Biochemist: Our target is a DUF5615 family PIN-like protein from the Terrabacteria group, possibly just one domain of it. The binder is an antibody Fv, with HC for the heavy chain and LC for the light. Numbers run sequentially along each chain.

Target sequence: MRFLVDEHIPLAVTRQLQRRYPQQVDVVRVVEVGLKGAADPAVLAWAAEQNRILITRDKATITRFAYERVAQGLAMPGVITLTRQLAILQELALIVECGVPEDLRGAVYFIP

Starting antibody, the first baseline: VH: QVQLVQSGAEVKKPGSSVKVSCKASGGSVSNYPISWVRQAPGQGLEWMGGIFARIGFTNYAQKFQGRVTITADESSAYMELSSLRSEDTAVYYCATVDPLGLTGYYPYWGQGTLVTVSS VL: DIQMTQSPSTLSASVGDRVTITCRASQNIYSSLAWYQQKPGKAPNLLIYKASTLHTGVPSRFSGSGSGTEFTLTISSLQPDDLATYYCQQYFDVPTFGQGTKVEVK

The predicted pose of the binder on its target:
Amino acid sequence: MRFLVDEHIPLAVTRQLQRRYPQQVDVVRVVEVGLKGAADPAVLAWAAEQNRILITRDKATITRFAYERVAQGLAMPGVITLTRQLAILQELALIVECGVPEDLRGAVYFIP
Amino acid sequence: QVQLVQSGAEVKKPGSSVKVSCKASGGSVSNYPISWVRQAPGQGLEWMGGIFARIGFTNYAQKFQGRVTITADESSAYMELSSLRSEDTAVYYCATVDPLGLTGYYPYWGQGTLVTVSS
Amino acid sequence: DIQMTQSPSTLSASVGDRVTITCRASQNIYSSLAWYQQKPGKAPNLLIYKASTLHTGVPSRFSGSGSGTEFTLTISSLQPDDLATYYCQQYFDVPTFGQGTKVEVK
Repeated sequence: MRFLVDEHIPLAVTRQLQRRYPQQVDVVRVVEVGLKGAADPAVLAWAAEQNRILITRDKATITRFAYERVAQGLAMPGVITLTRQLAILQELALIVECGVPEDLRGAVYFIP
Repeated sequence: QVQLVQSGAEVKKPGSSVKVSCKASGGSVSNYPISWVRQAPGQGLEWMGGIFARIGFTNYAQKFQGRVTITADESSAYMELSSLRSEDTAVYYCATVDPLGLTGYYPYWGQGTLVTVSS
Repeated sequence: DIQMTQSPSTLSASVGDRVTITCRASQNIYSSLAWYQQKPGKAPNLLIYKASTLHTGVPSRFSGSGSGTEFTLTISSLQPDDLATYYCQQYFDVPTFGQGTKVEVK
């Protein structure tokens, strides 16, 4: 699974996810690819072009823009929104172990 | 393979509305993102808007916001353009992406519906 | 919106000629570009997607290249059946099309 992770997800979570699944996970962060401060539509367009699932804490605006892309017929590899600080790594690990990219395509998943 | 079949040509007066239908072969149109693209005579292609009924989302090009309404039922997608003017004379196409993917380009097009706006 | 500009607007060439059509995007669209062929009175037909991937059933004389803001459609040996108007389309964001290039065969 290939991810784009925004700055609201702790760096340590990113590093531990890559360490735990070095063969299954490829992660880049928004700040590493020059998208710091970019609007949600631009971040989603970049993620789509790179075939990356976006991991973020933004729920309301990202959901709207993600589904606007779907209505336009545009690529949307998936969005995972995380509400709680605790157990972020465990929740993402479950998605990596049990999911395939096709399960997330065109969808916004909320993890409470 | 998807086939898109559109309603027939229409002649309309200025100020009226037109509603064009688009039906997908082999299933419900709600399983497909349906885009609407028009082409005035001798002119290029212009994206108007799209719908993905399964997720309940519709989006419109800014130029057509307020005049276009895109809807769907189980069998068909519809594009309605109101307050028609002579410059709305065009062929109107429905198009879709691969049924399994959100790709952004259109391998499948309807045959087109000519709408003529004249007094 | 992302503006797409094609050149030339019209092109005349002989059968067997190499034909090149250019498409320029107003911003980086990476490889999110498609090419269509449209014959008079017909819907557009997809030729190429992802800037360079040939769609199934399209003759191998068609090819695409480019990334970022500059893209090219090439017909290696023009055939009479290639009389058409050609359009580029970006799908990085809200879909927009080039104004078209009409290819006339001498």

Where does it sit?

Structural biologist: On two helical stretches and nearby loops. LC covers A45, W46 and E49, and reaches R69 and L74. HC covers the helix from R64 to Q72, the loop from G73 to M76, and R105. It's a mixed surface, with greasy patches beside charged residues. All of this, structures and binding effects alike, is computed, not measured.

Biochemist: Each round is compared with the baseline, which changes only when a variant is predicted to bind better. Round 1 has two swaps: T to V at position 58 in HC CDR-H2, and S to H at position 32 in LC CDR-L1. T58 grazes target A71; S32 hydrogen-bonds to target E49.

Structural biologist: The pair is predicted to weaken binding, so the baseline stays. The model can't place this variant reliably, which leaves no new contacts to read. Histidine's bulk may disturb serine's bond to E49, but the swaps aren't separated.

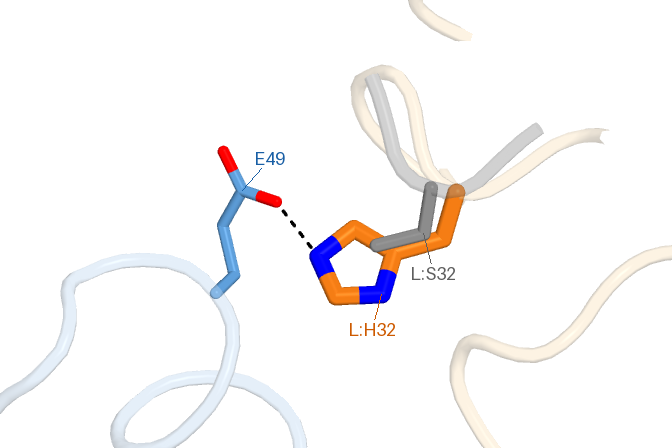
LC S32H near target E49, with the old side chain in gray, the new one in orange and the target in blue. In every panel, a dashed line is a polar contact in that particular model; the discussion ignores those that don't recur across predictions.

Biochemist: Round 2 is all HC: N to V at position 59 in CDR-H2, and L to E at position 102 in CDR-H3. N59 hydrogen-bonds to target Q72 and rests on it. L102 leans on V70, and its backbone bonds with A75's backbone.

Structural biologist: This pair is predicted to strengthen binding and becomes the baseline. V59 now rests on A71 as well as Q72, and a greasy side chain plausibly suits that alanine. E102 has no steady contact, so the contacts don't show what it contributes.

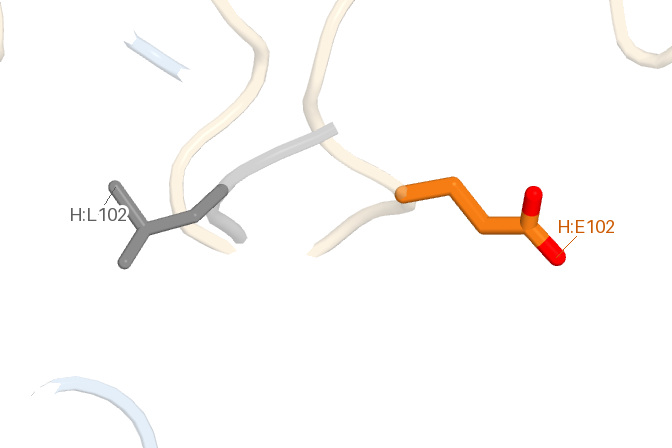
HC L102E, with the old binder laid onto the new pose and no target residue close enough to be drawn.

Biochemist: Round 3: G to N at position 50 in HC CDR-H2, and Y to F at position 30 in LC CDR-L1. G50 skims target A71, while Y30 lies against E49.

Structural biologist: It's predicted to bind far worse, and the baseline holds. The variant's pose is too uncertain to list contacts. The losses could come from bulk added at glycine or from the missing tyrosine hydroxyl near acidic E49; this round can't say which.

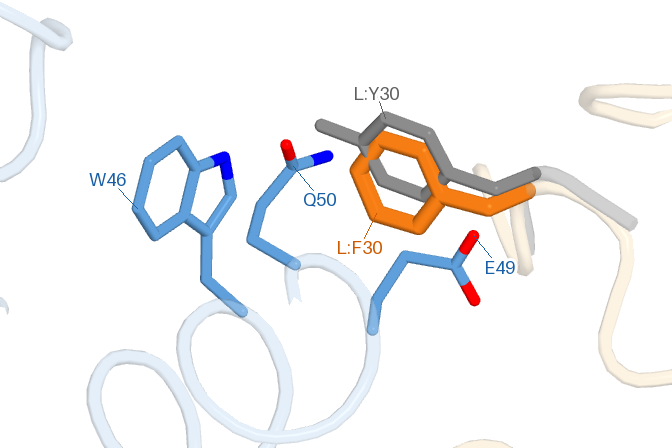
LC Y30F, laid onto the earlier design's pose, near target W46, E49 and Q50.

Biochemist: Round 4 has two HC CDR-H3 swaps: V to K at position 97 and G to H at position 104. V97 rests on target G73, and G104's backbone bonds with G73's backbone.

Structural biologist: Binding is predicted to weaken by a large margin, so the baseline is unchanged. Again, no trustworthy placement emerges. Two long, polar side chains probably crowd the tight spot by G73, though neither was tried alone.

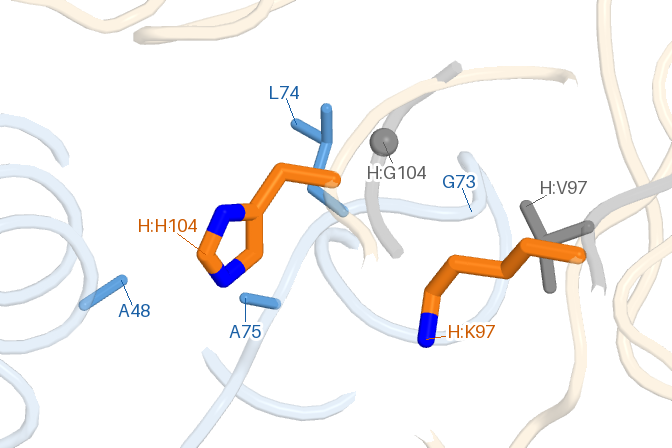
HC G104H and V97K near target A48, G73, L74 and A75.

Biochemist: Round 5: T to P at HC position 58, and Y to L at position 91 in LC CDR-L3. In this baseline T58 has no steady contact, and Y91 just brushes target L74.

Structural biologist: The pair is predicted to bind better and is carried forward. L91 now rests firmly on L74, a natural match of greasy side chains. P58 still touches nothing steadily. Elsewhere, HC P33 gains A71 and the Y106 side chain hydrogen-bonds to Q72's backbone, while V59 lets go of A71.

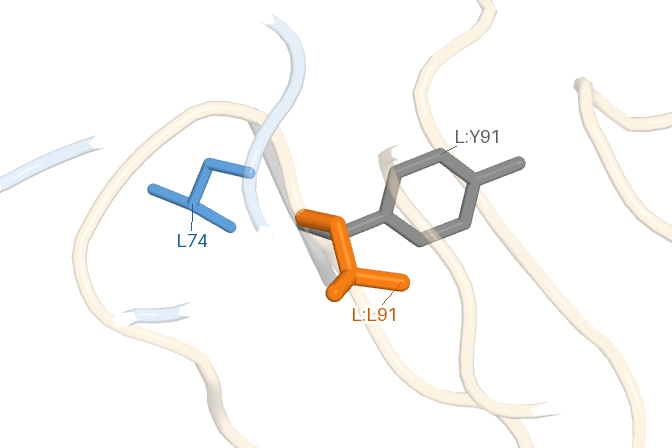
LC Y91L near target L74.

Biochemist: Round 6, in HC: S to A at position 35 in CDR-H1, and G to N at position 101 in CDR-H3. S35 lightly touches target A71 and Q72; G101 does the same with R105.

Structural biologist: This one is predicted to bind far worse, and the baseline stays. Neither new residue holds a steady contact, and the whole pose shifts: P33 loses A71, I55 loses V70, and G104 loses its backbone bond with G73. Asparagine's bulk in place of glycine may contribute, but S35A can't be cleared.

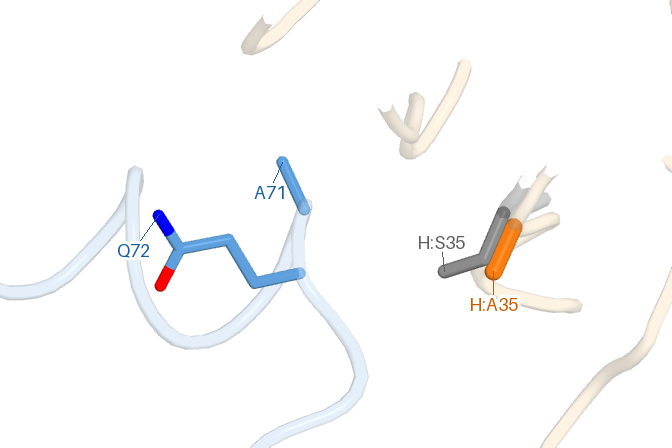
HC S35A near target A71 and Q72.

Biochemist: Round 7: G to N at HC position 104, and D to T at position 93 in LC CDR-L3. G104 has the backbone bond with target G73, and D93 grazes R69 and L74.

Structural biologist: Predicted binding is about the same, so the baseline is kept. N104 rests on A75 instead of bonding with G73, and T93 makes only light contact with A45, R69 and L74. I51's backbone bonds with A71's and V59 regains A71, while P33 loses it. The gains and losses may simply offset.

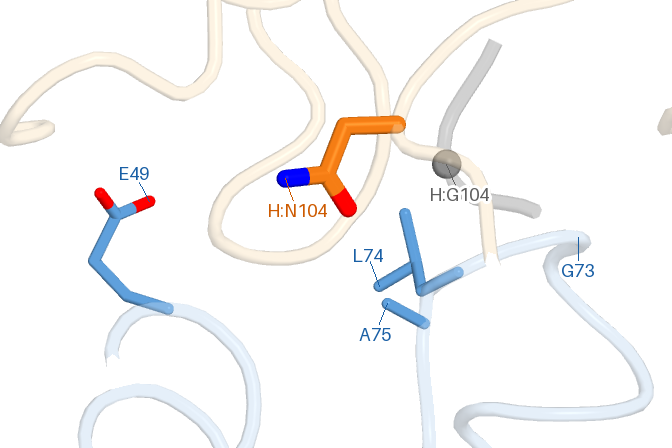
HC G104N near target E49, G73, L74 and A75.

Biochemist: Round 8: G to S at HC position 50, and P to E at LC position 95, in CDR-L3. G50 grazes target A71; P95 rests on Q72 and L74.

Structural biologist: Binding is predicted to be far worse, and the baseline doesn't move. The model is unsure of the pose. A charged glutamate is probably a poor partner for greasy L74, but the serine may share the blame.

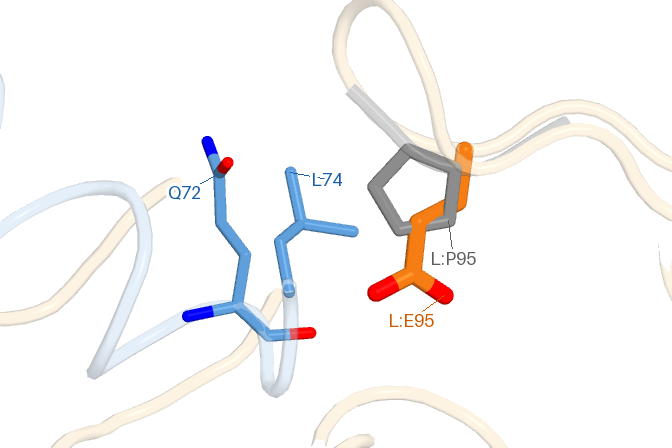
LC P95E, laid onto the earlier design's pose, near target Q72 and L74.

Biochemist: Round 9: T to Q at position 103 in HC CDR-H3, and F to V at LC position 92, in CDR-L3. T103 lightly touches target residues G73 to M76. F92 rests on A45 and E49, and its backbone bonds to R69.

Structural biologist: The result is predicted to weaken binding severely; the baseline remains. V92 keeps the backbone bond but loses the packing, probably because valine is too small to fill phenylalanine's place. Q103 settles on A75. Contacts also vanish between P33 and A71, LC S32 and E49, and P95 and L74.

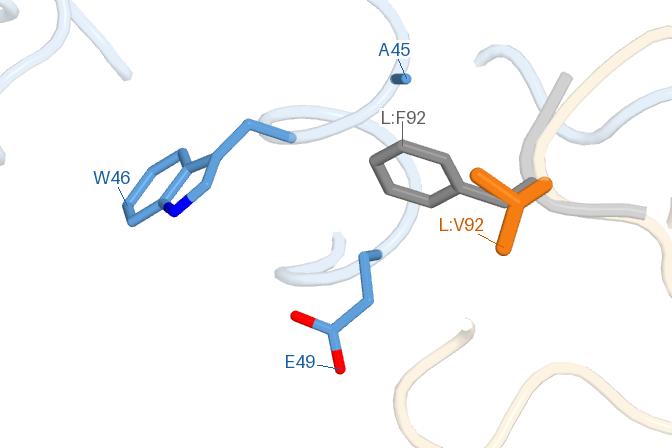
LC F92V near target A45, W46 and E49.

Biochemist: Round 10: G to V at HC position 101, and Y to L at LC position 30. G101 skims target R105, and Y30 rests on W46 and E49.

Structural biologist: It's predicted to bind worse, so the baseline stands. L30 still reaches E49 but loses W46, perhaps because leucine has no aromatic ring to set against the tryptophan. LC F92 loses E49 too. V101 only grazes R105, as glycine did.

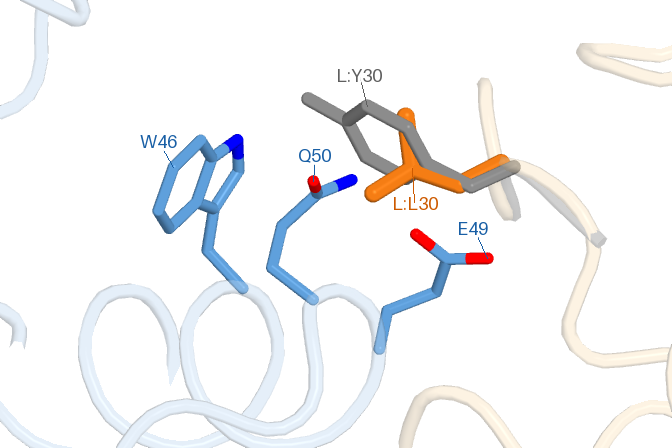
LC Y30L near target W46, E49 and Q50.

Biochemist: Round 11 puts F at two positions: G to F at HC position 50, and D to F at LC position 93. G50 brushes target A71; D93 brushes R69 and L74.

Structural biologist: The pair is predicted to be far worse at binding, and the baseline is retained. No dependable pose comes out. A large ring where glycine sat close to A71 would likely clash, though D93F may also hurt.

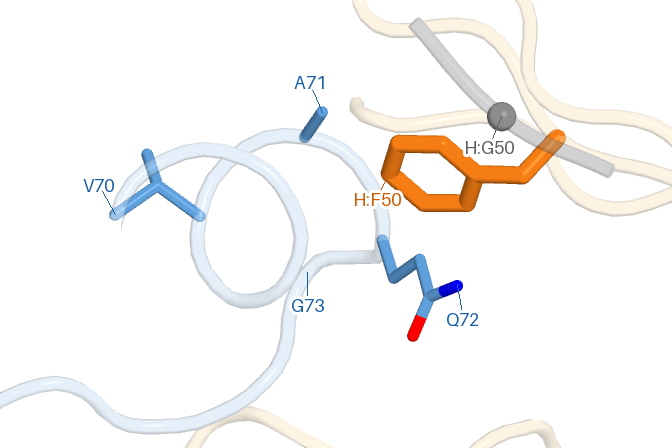
HC G50F near target V70, A71, Q72 and G73.

Biochemist: Round 12, in HC: I to E at position 51 in CDR-H2, and G to T at position 101. I51 grazes target A71, and G101 grazes R105.

Structural biologist: Binding is predicted to weaken, leaving the baseline as it was. E51's backbone does bond with A71's, yet P33 and F52 both lose their packing there. A charged side chain probably sits badly in this greasy area. T101 still barely meets R105.

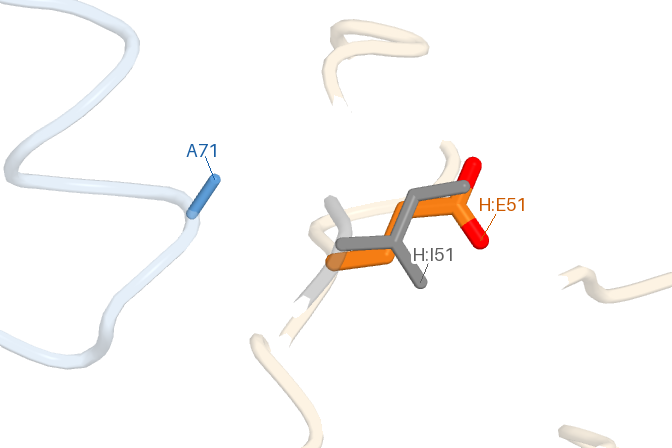
HC I51E near target A71.

Biochemist: Round 13 has two more CDR-H3 swaps: Y to W at HC position 106 and P to V at HC position 107. Y106's side chain hydrogen-bonds to Q72's backbone; P107 has no steady contact.

Structural biologist: The pair is predicted to strengthen binding, and it's the new baseline. W106 bonds to G73's backbone and also rests on G73, where tryptophan's broad surface may help. V107 touches nothing steadily. Around them, P33 moves from A71 to V70, I51's backbone bonds with A71's, and V59 regains A71, while V97 and G104 release G73.

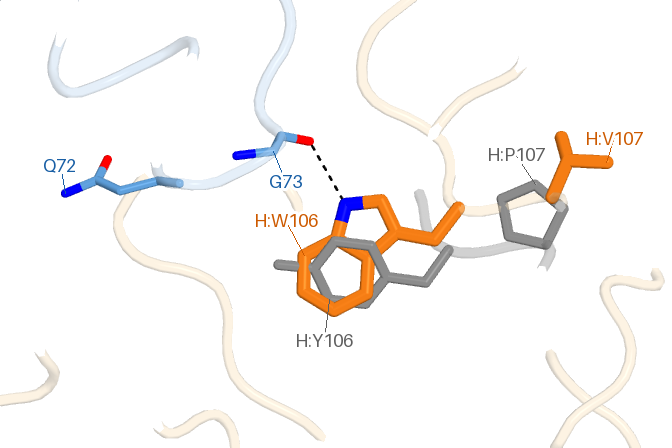
HC Y106W and P107V near target Q72 and G73.

Biochemist: Round 14 is all LC CDR-L1: Y to Q at position 30 and S to N at position 32. Y30 rests on target W46 and E49. S32 bonds to E49 through both backbone and side chain.

Structural biologist: It's predicted to bind far worse, so the baseline continues. The pose can't be trusted in detail. Glutamine lacks the aromatic ring that faced W46, which is a likely cost, but the longer side chain at position 32 may matter as well.

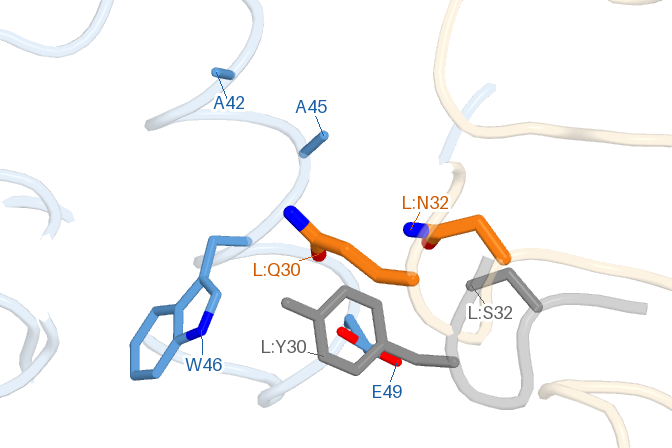
LC Y30Q and S32N near target A42, A45, W46 and E49.

Biochemist: Round 15: S to W at HC position 35, and D to T at LC position 93. S35 lightly touches target A71, Q72 and G73, and D93 does the same with R69 and L74.

Structural biologist: Predicted binding drops sharply, and the baseline stays put. The antibody shifts, with W35 on L94 and T93 on A93, T93's backbone also bonding to Q90. Gone are I51's bond with A71, G101's with R105 and W106's packing on G73. Tryptophan's bulk is the likelier cause, since D93T was in the neutral pair of round 7.

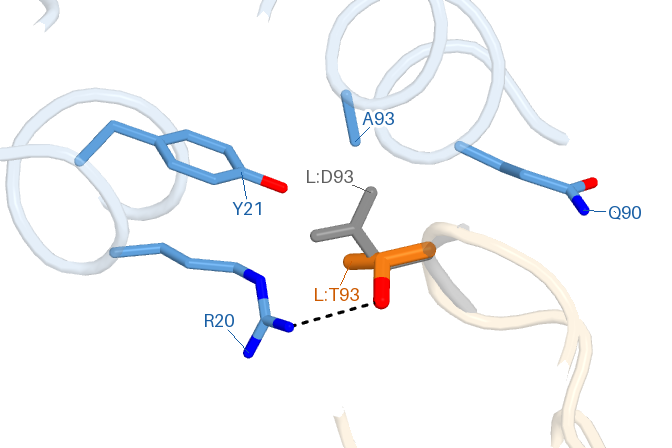
LC D93T, with the old binder laid onto the new pose, near target R20, Y21, Q90 and A93.

Biochemist: Round 16: F to Y at position 57 in HC CDR-H2, and P to L at LC position 95. F57 rests on target R64, Y67 and E68; P95 rests on L74.

Structural biologist: This is predicted to bind far worse, and the baseline is kept. Y57 loses E68 but holds R64 and Y67, and L95 stays on L74. G101 loses its bond to R105, and W106 its bond to G73's backbone, while P33 and G104 pick up G73. Those changes don't fully explain so large a drop.

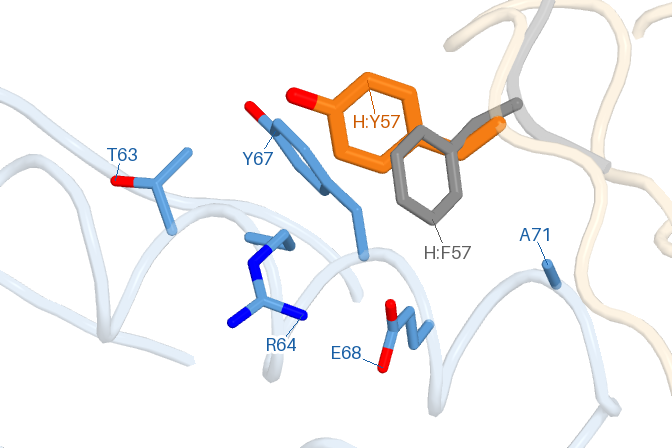
HC F57Y near target T63, R64, Y67, E68 and A71.

Biochemist: So which design ends up on top?

Structural biologist: The one from round 13, carrying the swaps of rounds 2, 5 and 13. It's predicted to bind far better than the start, with moderate confidence in its interface.

Final antibody: VH: QVQLVQSGAEVKKPGSSVKVSCKASGGSVSNYPISWVRQAPGQGLEWMGGIFARIGFPVYAQKFQGRVTITADESSAYMELSSLRSEDTAVYYCATVDPLGETGYWVYWGQGTLVTVSS VL: DIQMTQSPSTLSASVGDRVTITCRASQNIYSSLAWYQQKPGKAPNLLIYKASTLHTGVPSRFSGSGSGTEFTLTISSLQPDDLATYYCQQLFDVPTFGQGTKVEVK

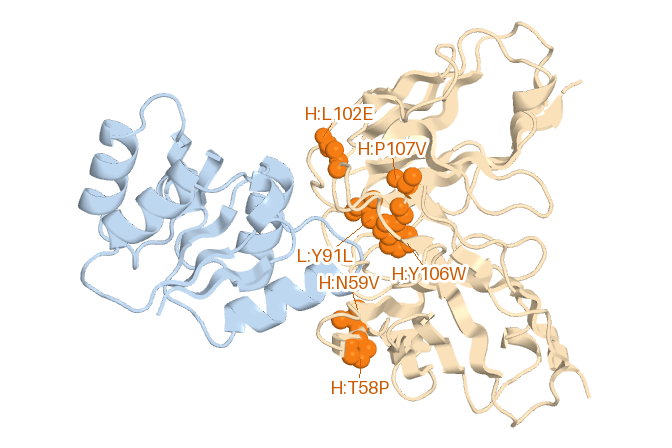
The whole final complex, with the target in pale blue, the binder in pale orange and the side chains that differ from the start as orange spheres.

Biochemist: What does this target want from a binder?

Structural biologist: On LC, the predictions favor an aromatic tyrosine at 30 against W46 and E49, a small serine at 32 bonding to E49, and a full-sized phenylalanine at 92 over A45 and E49. Near L74 they favor greasy side chains: leucine at 91 and proline at 95.

On HC, they favor phenylalanine at 57 along R64, Y67 and E68, valine at 59 by A71 and Q72, and tryptophan at 106 on G73.

Biochemist: And what should be avoided?

Structural biologist: Side chains at HC position 50, where N, S and F all sit in pairs predicted to be far worse. Glycine at 101 also looks safest, as does serine at 35. Charge looks risky at HC 51 and LC 95. Position 104 is less strict: H came in a poor pair, N in a neutral one. Every round changed two residues, so these are leanings, and single swaps would test them best.